User: A valine sits in a loop of my target, a YkuD domain-containing protein from the Parcubacteria group, with the heavy chain of an antibody Fv gathered around it.

The target is: MLGIAAIKPIGEDAVRVITINETTIVVNDVAPKLPLDGAQVESHTGNGWVVVEKRTDGLYVGGNKVVLYLSRRQQGSKSLNGYELRDEPTRKPVFNANLLDALLENPHLIPEDWKKDGEGYTRHIFFWGTIYRSPGGDPFVYSLFWSDDGWHRGSRFLLDVWNVARPAALRAVPTGRQAS

The starting Fv is: VH: EVQLQESGPSLVKPSQTLSLTCSVTGDSSSSQSWSWIRKFPGNKLEYMGYIDDDGITFYHPSLKSRISITRDTSKNQYYLQLNSVTTEDTATYYCASYNSDVWGAGTTVTVSS VL: DIVLTQSPATLSVTPGDSVSLSCRASQSISDVLHWYQQKSHESPRLLIKYASTLMSGIPSRFSGSGSGTDFTLSINSVETEDFGMYFCQQLRSLPFTFGGGTKLEIK

Predicted complex (target, then binder):
Amino acid sequence: MLGIAAIKPIGEDAVRVITINETTIVVNDVAPKLPLDGAQVESHTGNGWVVVEKRTDGLYVGGNKVVLYLSRRQQGSKSLNGYELRDEPTRKPVFNANLLDALLENPHLIPEDWKKDGEGYTRHIFFWGTIYRSPGGDPFVYSLFWSDDGWHRGSRFLLDVWNVARPAALRAVPTGRQAS
Amino acid sequence: EVQLQESGPSLVKPSQTLSLTCSVTGDSSSSQSWSWIRKFPGNKLEYMGYIDDDGITFYHPSLKSRISITRDTSKNQYYLQLNSVTTEDTATYYCASYNSDVWGAGTTVTVSS
Amino acid sequence: DIVLTQSPATLSVTPGDSVSLSCRASQSISDVLHWYQQKSHESPRLLIKYASTLMSGIPSRFSGSGSGTDFTLSINSVETEDFGMYFCQQLRSLPFTFGGGTKLEIK
Repeated sequence: MLGIAAIKPIGEDAVRVITINETTIVVNDVAPKLPLDGAQVESHTGNGWVVVEKRTDGLYVGGNKVVLYLSRRQQGSKSLNGYELRDEPTRKPVFNANLLDALLENPHLIPEDWKKDGEGYTRHIFFWGTIYRSPGGDPFVYSLFWSDDGWHRGSRFLLDVWNVARPAALRAVPTGRQAS
Repeated sequence: EVQLQESGPSLVKPSQTLSLTCSVTGDSSSSQSWSWIRKFPGNKLEYMGYIDDDGITFYHPSLKSRISITRDTSKNQYYLQLNSVTTEDTATYYCASYNSDVWGAGTTVTVSS
Repeated sequence: DIVLTQSPATLSVTPGDSVSLSCRASQSISDVLHWYQQKSHESPRLLIKYASTLMSGIPSRFSGSGSGTDFTLSINSVETEDFGMYFCQQLRSLPFTFGGGTKLEIK
């Protein structure tokens, strides 16, 4: 009986994004938007209304820089599946699909260097804060990628290959300083 | 509908290289990863490895020194090479989708002198 | 490697009987376990994915349950076409591993 608290999704007509100016929006990331085609939300982690701002050195959410993270096990000629990747340390600060949707609606906020890696390959940037389950029972995560002169939403099942082209959007973790 | 067909020799001598081909037909997405699985006499199944749509591979650790999985996307074919075979490599070899939704018919390979 | 132990090794039944096949994992694999049927001279067929999701085209007399380490495949009222080998596979961690199989045979 227990195990599924209903995650109440935001309806299609609910206000999720407020435009402040050309570099700044505010996004409600608390309740997930249902995907099309009958998928369900399996898990979702949100923080409420957050400020999303493009600065000269990248994208900031809630005052924290967004970084593109690759596990050591994704790098080089290595790869793993999404369950193995999800089980790596759970304290990594991921972003959810509401941020992804807001960026697709405001593509001018997406940093240019998110398009391709240093080798020229297209990045597929995943927003692990929301995991959906398809009608066929397969868990998946949405991604953001650049193709054909536009930004697009992609998706990938957890039970699939997660190689170097498939980083996660994470909140940068402060380094080197501890309060005493 | 995706279909998989294995082909290759049915008999290989010890110390030689086993080479098999998986031919894929039907509709497939451009984001497909393909696996090789073998079934030993006595019904033991072993997942050998995969190749993804970018050419990245995974190999079972016990096979890593002898196995190679490659592809030719223009022919929609995927290849298994297993070097230095012994009689213990006698098995039915299958290609399958990564998530094992679709399996080929299988091909039986005997390793004997 | 994660070991899957299937029991019993052989299950002899009469058509119409209801049966349960066990698959036990050496460590938690959550629900990432698939069940396959393999009849003589055929390739394996996926029956159930993620422990309990019945594949399209598979008869409703098949069902699966379990999570963590203990999993069950149930066949309600076995039919003659159901005889053959049944395998479980974990896909939680590489390398993916299979159980040793259960042979379902006519009594």

How do they meet?

Expert: That valine is V161. VH covers it and reaches N163 and R166, while VL lies against Y83, L159 and the stretch from G136 to P139. All structures and outcomes here are computed predictions, untested by experiment. Binder residues carry VH or VL, unlabelled ones are the target's, and numbering runs sequentially along each chain.

User: VH D52 rests on V161 and hydrogen-bonds to N163. VH D52S: keep or toss, binding-wise?

Expert: Either; predicted binding is about the same, so the starting design stays the running best. Serine gives up both contacts and only grazes R156 and D160, while VH D101 comes near the like-charged D138. The contacts don't explain why this costs so little.

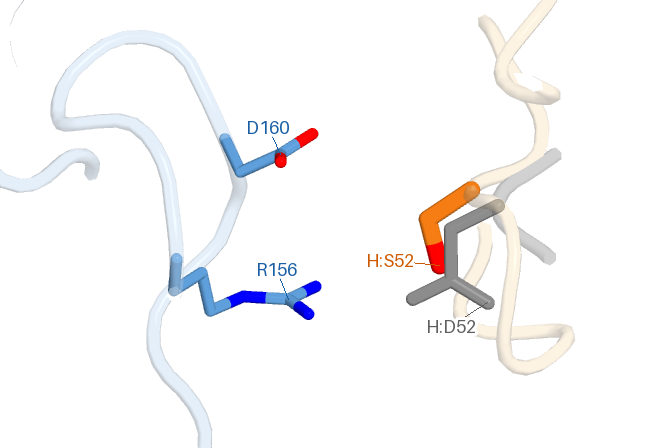
VH D52S near R156 and D160, with the old binder laid onto the new pose, the old side chain gray, the new one orange and target residues blue. The close-ups each come from a single predicted structure, whose polar contacts are dashed; some don't hold up in repeat predictions, and the text doesn't count them.

User: VH Y50 hydrogen-bonds to S79 and leans on V161. What happens to binding in the VH Y50W candidate?

Expert: It likely drops sharply. No reliable binding arrangement emerges, so there are no new contacts to read. Tryptophan's double ring may be too bulky here.

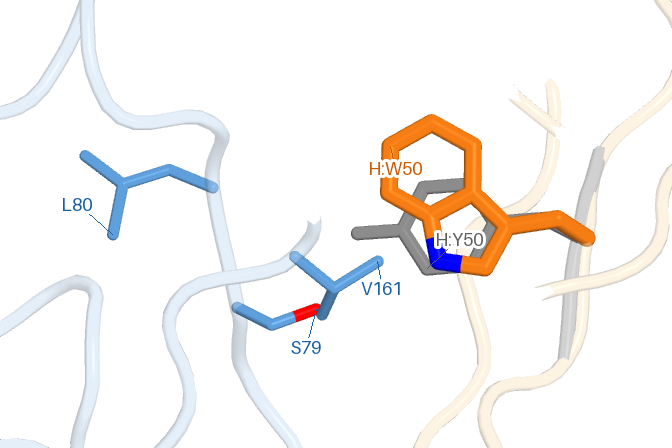
VH Y50W laid onto the earlier design's pose, beside S79, L80 and V161.

User: VL F96 only brushes N81 and L159. Is it true that VL F96L would leave binding unaffected?

Expert: No, binding is predicted to rise, and this becomes the running best. Leucine makes no lasting target contact, but VL L94 now meets L80, while VL Y50 leaves G137. A smaller side chain may let the surrounding loop settle more comfortably.

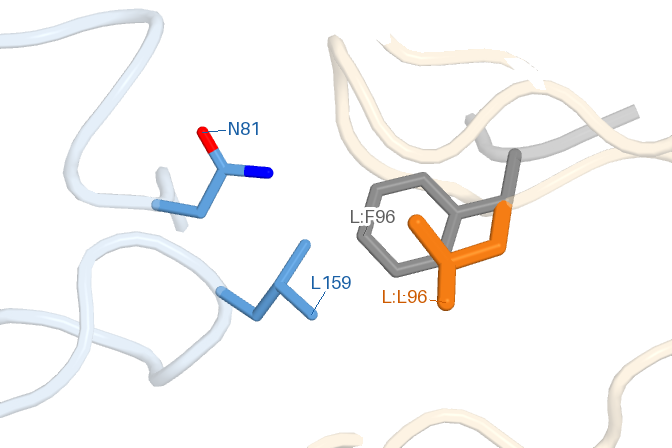
VL F96L with N81 and L159.

User: In that design, VH I56 just skims N163 and R166. Keep or toss VH I56Y?

Expert: Keep; predicted binding improves, and the mutation joins VL F96L in the running best. Tyrosine lies against V161 and N163 and hydrogen-bonds to S79, while VH Y50 gains a hydrogen bond to R156. A side chain offering both packing surface and a hydroxyl probably suits this partly polar patch.

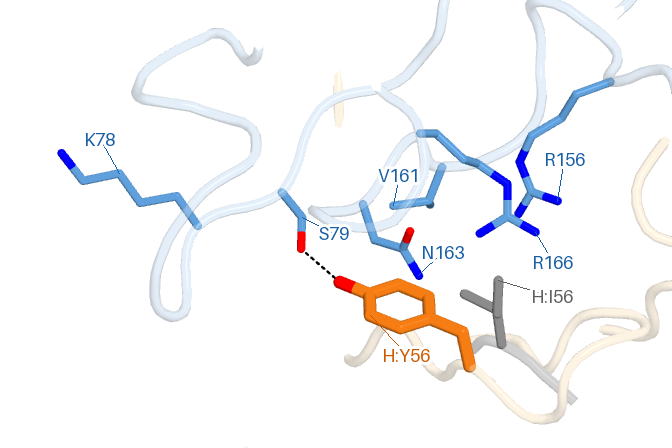
VH I56Y among S79, R156, V161 and N163.

User: VL Y50 sits against D138 and P139, hydrogen-bonding to the aspartate. What happens to binding with VL Y50I?

Expert: It likely goes down, so tyrosine stays. Isoleucine touches Y83 instead, and the Fv shifts. VH gains polar links to S79, N163 and R166, but loses links to R156 and the bond from VH Y56 to S79. Isoleucine's inability to hydrogen-bond with D138 is a plausible cause, though the shift clouds that reading.

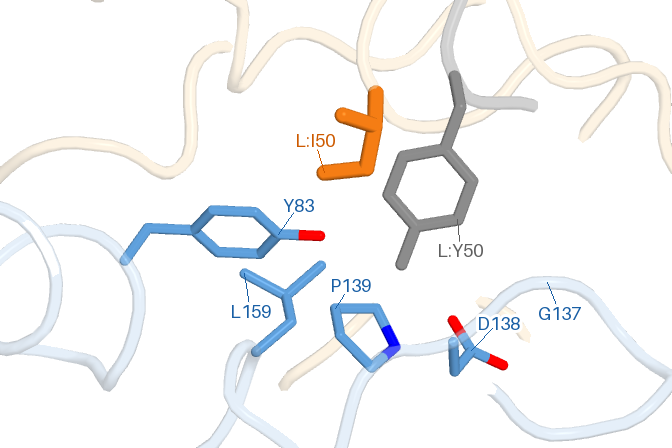
VL Y50I with Y83, D138 and P139.

User: VH Y56 bonds to S79 and contacts V161 and N163. Would VH Y56T leave binding unaffected?

Expert: Yes, essentially unaffected in the prediction, and the running best keeps tyrosine. Threonine touches only V161; the VH Y50 bond to R156 and the VL L94 contact with V161 disappear. So neither the ring nor its S79 bond seems essential. Threonine and tyrosine may both benefit from being more polar than isoleucine.

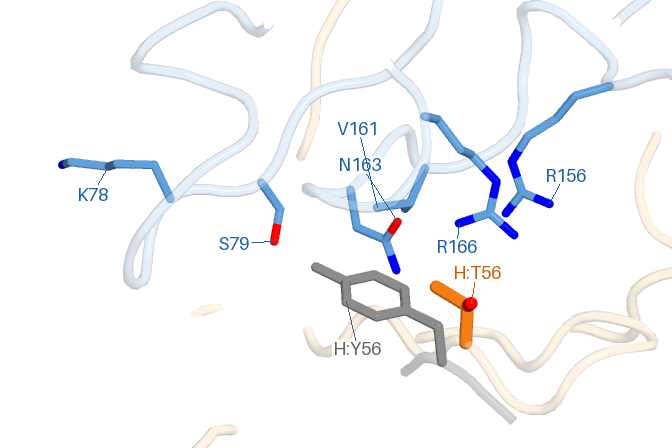
VH Y56T among S79, R156, V161 and N163.

User: VL V32 nestles against Y83. VL V32W: keep or toss?

Expert: Toss; predicted binding worsens greatly. The Fv can no longer be placed on the target with confidence. The likeliest inference is that the space beside Y83 holds a valine but not a large ring system.

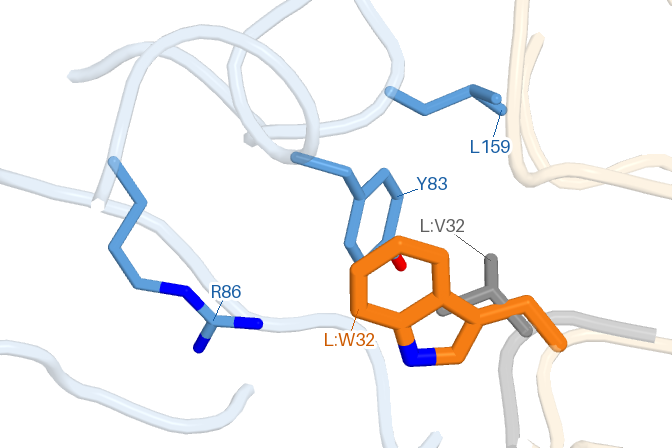
VL V32W beside Y83, R86 and L159.

User: VH Y50 now hydrogen-bonds to R156 and the backbone of V161, and also presses on that valine. What happens with VH Y50W in this setting?

Expert: Binding likely goes down, so the mutation is dropped. Tryptophan still touches V161 but makes neither hydrogen bond. VH Y56 loses its hold on S79 and V161, and VL L94 also leaves V161, suggesting that the larger ring crowds its neighbours.

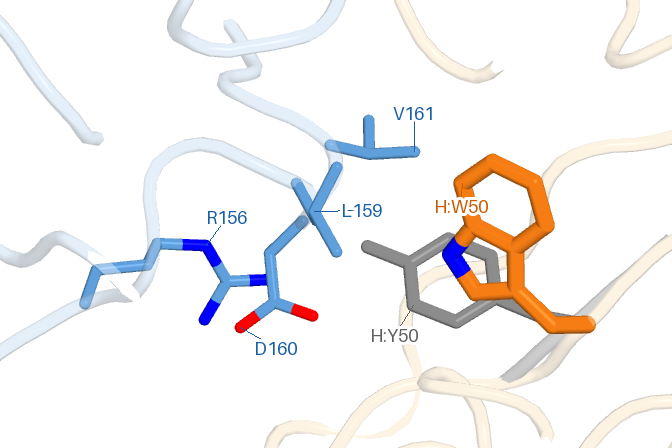
VH Y50W with R156, L159, D160 and V161.

User: VH F58 lies against S79 and V161. Is it true that VH F58Y would make no difference to binding?

Expert: Yes, essentially none is predicted, and phenylalanine stays. Tyrosine touches the same residues, although VH Y56 loses its S79 bond and VL L94 its V161 contact. The added hydroxyl appears to find no useful partner.

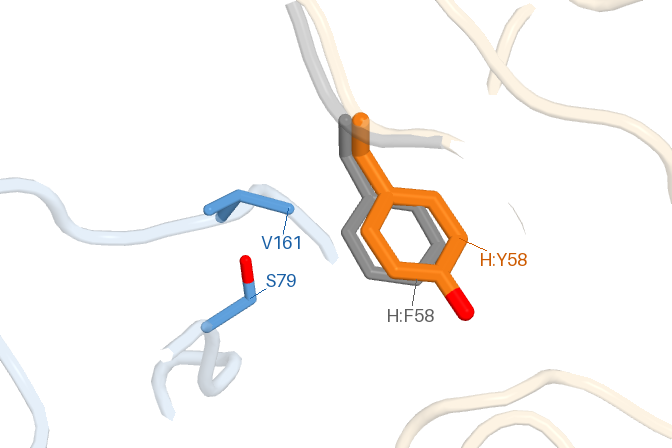
VH F58Y beside S79 and V161.

User: Back to VL Y50, with its D138 hydrogen bond and its packing against D138 and P139. VL Y50W: keep or toss?

Expert: Toss; modelled binding is far worse. Tryptophan spreads over Y83, G137, D138, P139 and L159 and bonds to the G137 backbone, while the links from VH Y56 to S79 and VL L94 to V161 vanish. Like isoleucine, it lacks the hydrogen bond to D138, which broader packing apparently cannot replace.

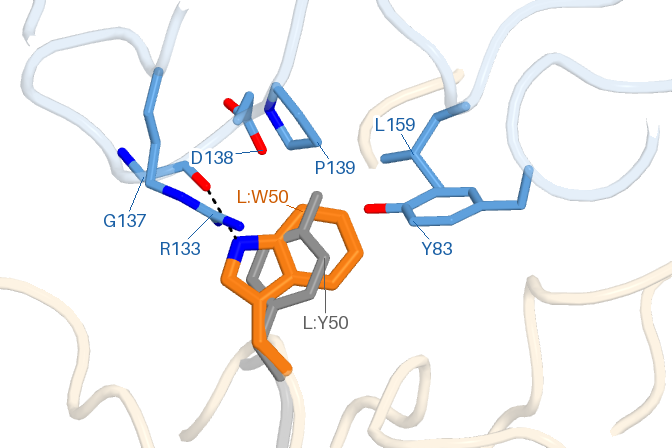
VL Y50W among Y83, G137, D138, P139 and L159.

User: VH D54 forms a salt bridge with R166. What happens to binding in the VH D54P candidate?

Expert: It likely falls, so aspartate stays. Proline hardly reaches R166, VH Y50 loses its R156 bond, and VH Y56 lets go of S79 and V161. Removing the negative charge probably hurts, and proline's rigid backbone may also distort the loop.

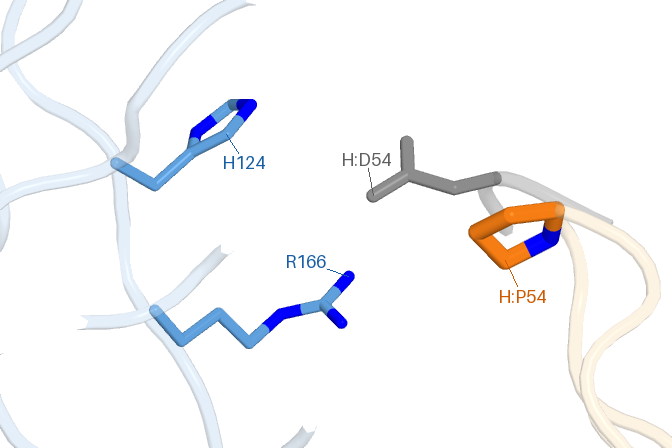
VH D54P with H124 and R166.

User: VL L94 touches S79, L80 and V161, and its backbone hydrogen-bonds to E84. Is it true that VL L94T would leave binding unaffected?

Expert: No, binding is expected to rise, and the mutation enters the running best. Threonine keeps the backbone bond and adds a side-chain hydrogen bond to E84. The Fv also shifts: VH Y50 trades R156 for S79, VH D52 trades R156 for V161 and N163, and VH Y56 loses its S79 bond. Pairing a hydroxyl with the glutamate probably helps, though the rearrangement may contribute.

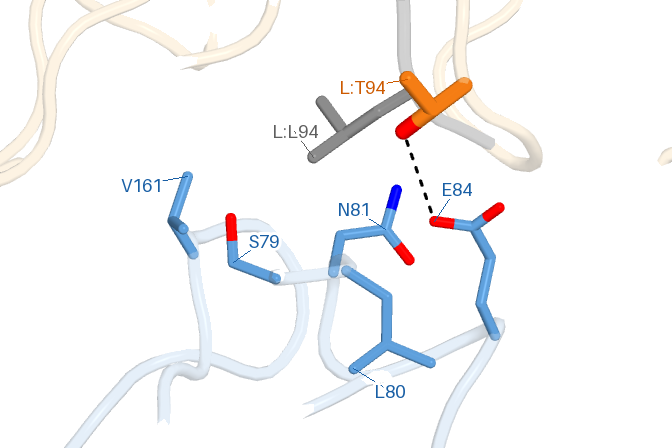
VL L94T among S79, L80, E84 and V161.

User: VL L96 makes only glancing contact with N81. VL L96Y: keep or toss?

Expert: Toss; predicted binding worsens. Tyrosine hydrogen-bonds to N81, as does the VL R92 backbone, but VH Y98 loses its grip on N81 and VH S33 its bond to D160. The new bonds may displace more useful ones. Since leucine also beats phenylalanine, an aromatic ring seems too large here.

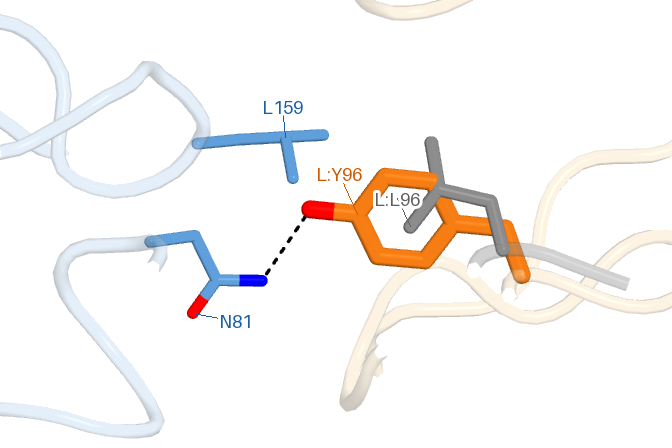
VL L96Y with N81 and L159.

User: VH D52 is again touching V161 and bonding to N163. What happens to binding with VH D52S now?

Expert: It likely goes down steeply, so aspartate remains. Serine keeps the V161 contact but misses N163. The bonds from VH Y50 to S79 and VH Y98 to N81 also go, as does the VH Y56 contact with S77. A mutation that is neutral in the starting design is costly here, perhaps because aspartate now steadies a wider network.

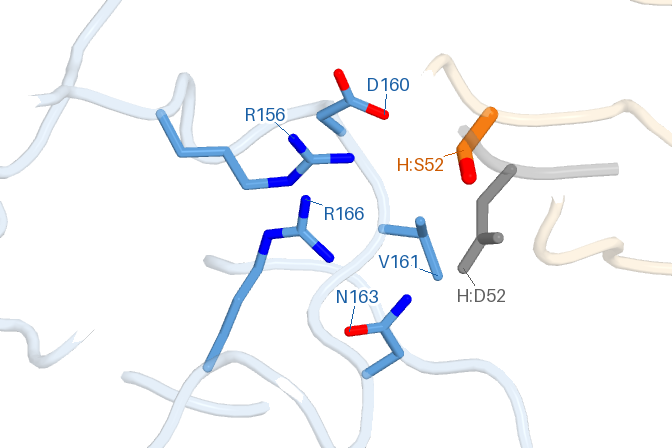
VH D52S among D160, V161, N163 and R166.

User: VH Y50 currently bonds to S79 and rests on V161. Would VH Y50V leave binding unaffected?

Expert: Yes, predicted binding is essentially unchanged, and the running best stands. Valine keeps only the V161 contact, while VH F58 picks up S77, K78 and S79. VH Y56 leaves S77, and VL R92 stops packing against D87. With valine tolerated and tryptophan penalised, covering V161 without crowding seems to matter more than the hydroxyl.

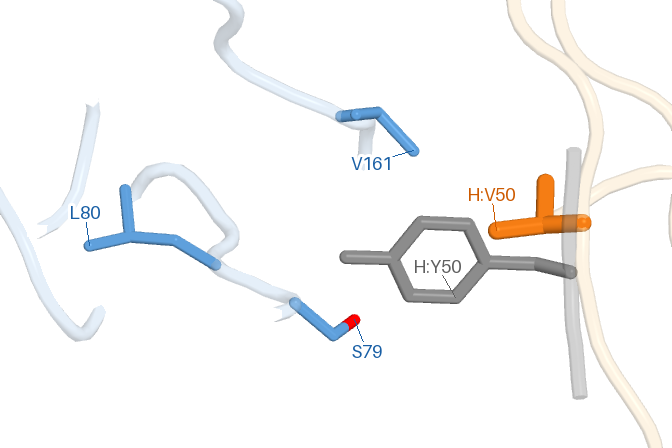
VH Y50V beside S79, L80 and V161.

User: Which candidate is best overall?

Expert: The one combining VH I56Y, VL F96L and VL L94T. It is predicted to bind far better than the start, with a confidently modelled interface.

Its sequence is: VH: EVQLQESGPSLVKPSQTLSLTCSVTGDSSSSQSWSWIRKFPGNKLEYMGYIDDDGYTFYHPSLKSRISITRDTSKNQYYLQLNSVTTEDTATYYCASYNSDVWGAGTTVTVSS VL: DIVLTQSPATLSVTPGDSVSLSCRASQSISDVLHWYQQKSHESPRLLIKYASTLMSGIPSRFSGSGSGTDFTLSINSVETEDFGMYFCQQLRSTPLTFGGGTKLEIK

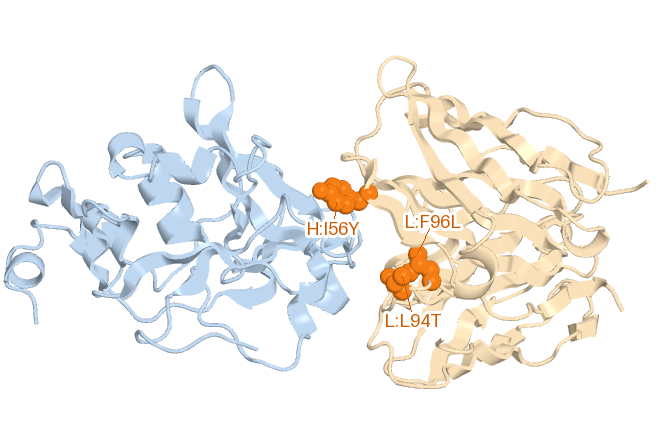
The final complex, with the target pale blue, the binder pale orange and the side chains that differ from the start as orange spheres.

User: What does this target want from a binder?

Expert: The predictions favor snug packing around L159 and V161, bordered by matched polar groups. VH Y98 covers that centre and bonds to N81, while VH S33 bonds to D160. VH D53 pairs with R156 and R166, VL K49 with D138, and VL R92 with D87. No candidate alters these positions, so their importance is inferred from contacts alone.

Among the positions varied, the predictions favor aspartates at VH 52 and VH 54 facing N163 and R166, tyrosine at VL 50 for D138, and threonine at VL 94 for E84. They also favor compact aliphatic side chains at VL 32 and VL 96. There is some freedom elsewhere: tyrosine or threonine at VH 56, tyrosine or valine at VH 50, and phenylalanine or tyrosine at VH 58.

They disfavor tryptophan at VH 50, VL 32 and VL 50, isoleucine at VL 50, aromatic rings at VL 96, proline at VH 54 and, in the improved design, serine at VH 52. An added contact is worth weighing against whatever its neighbours give up.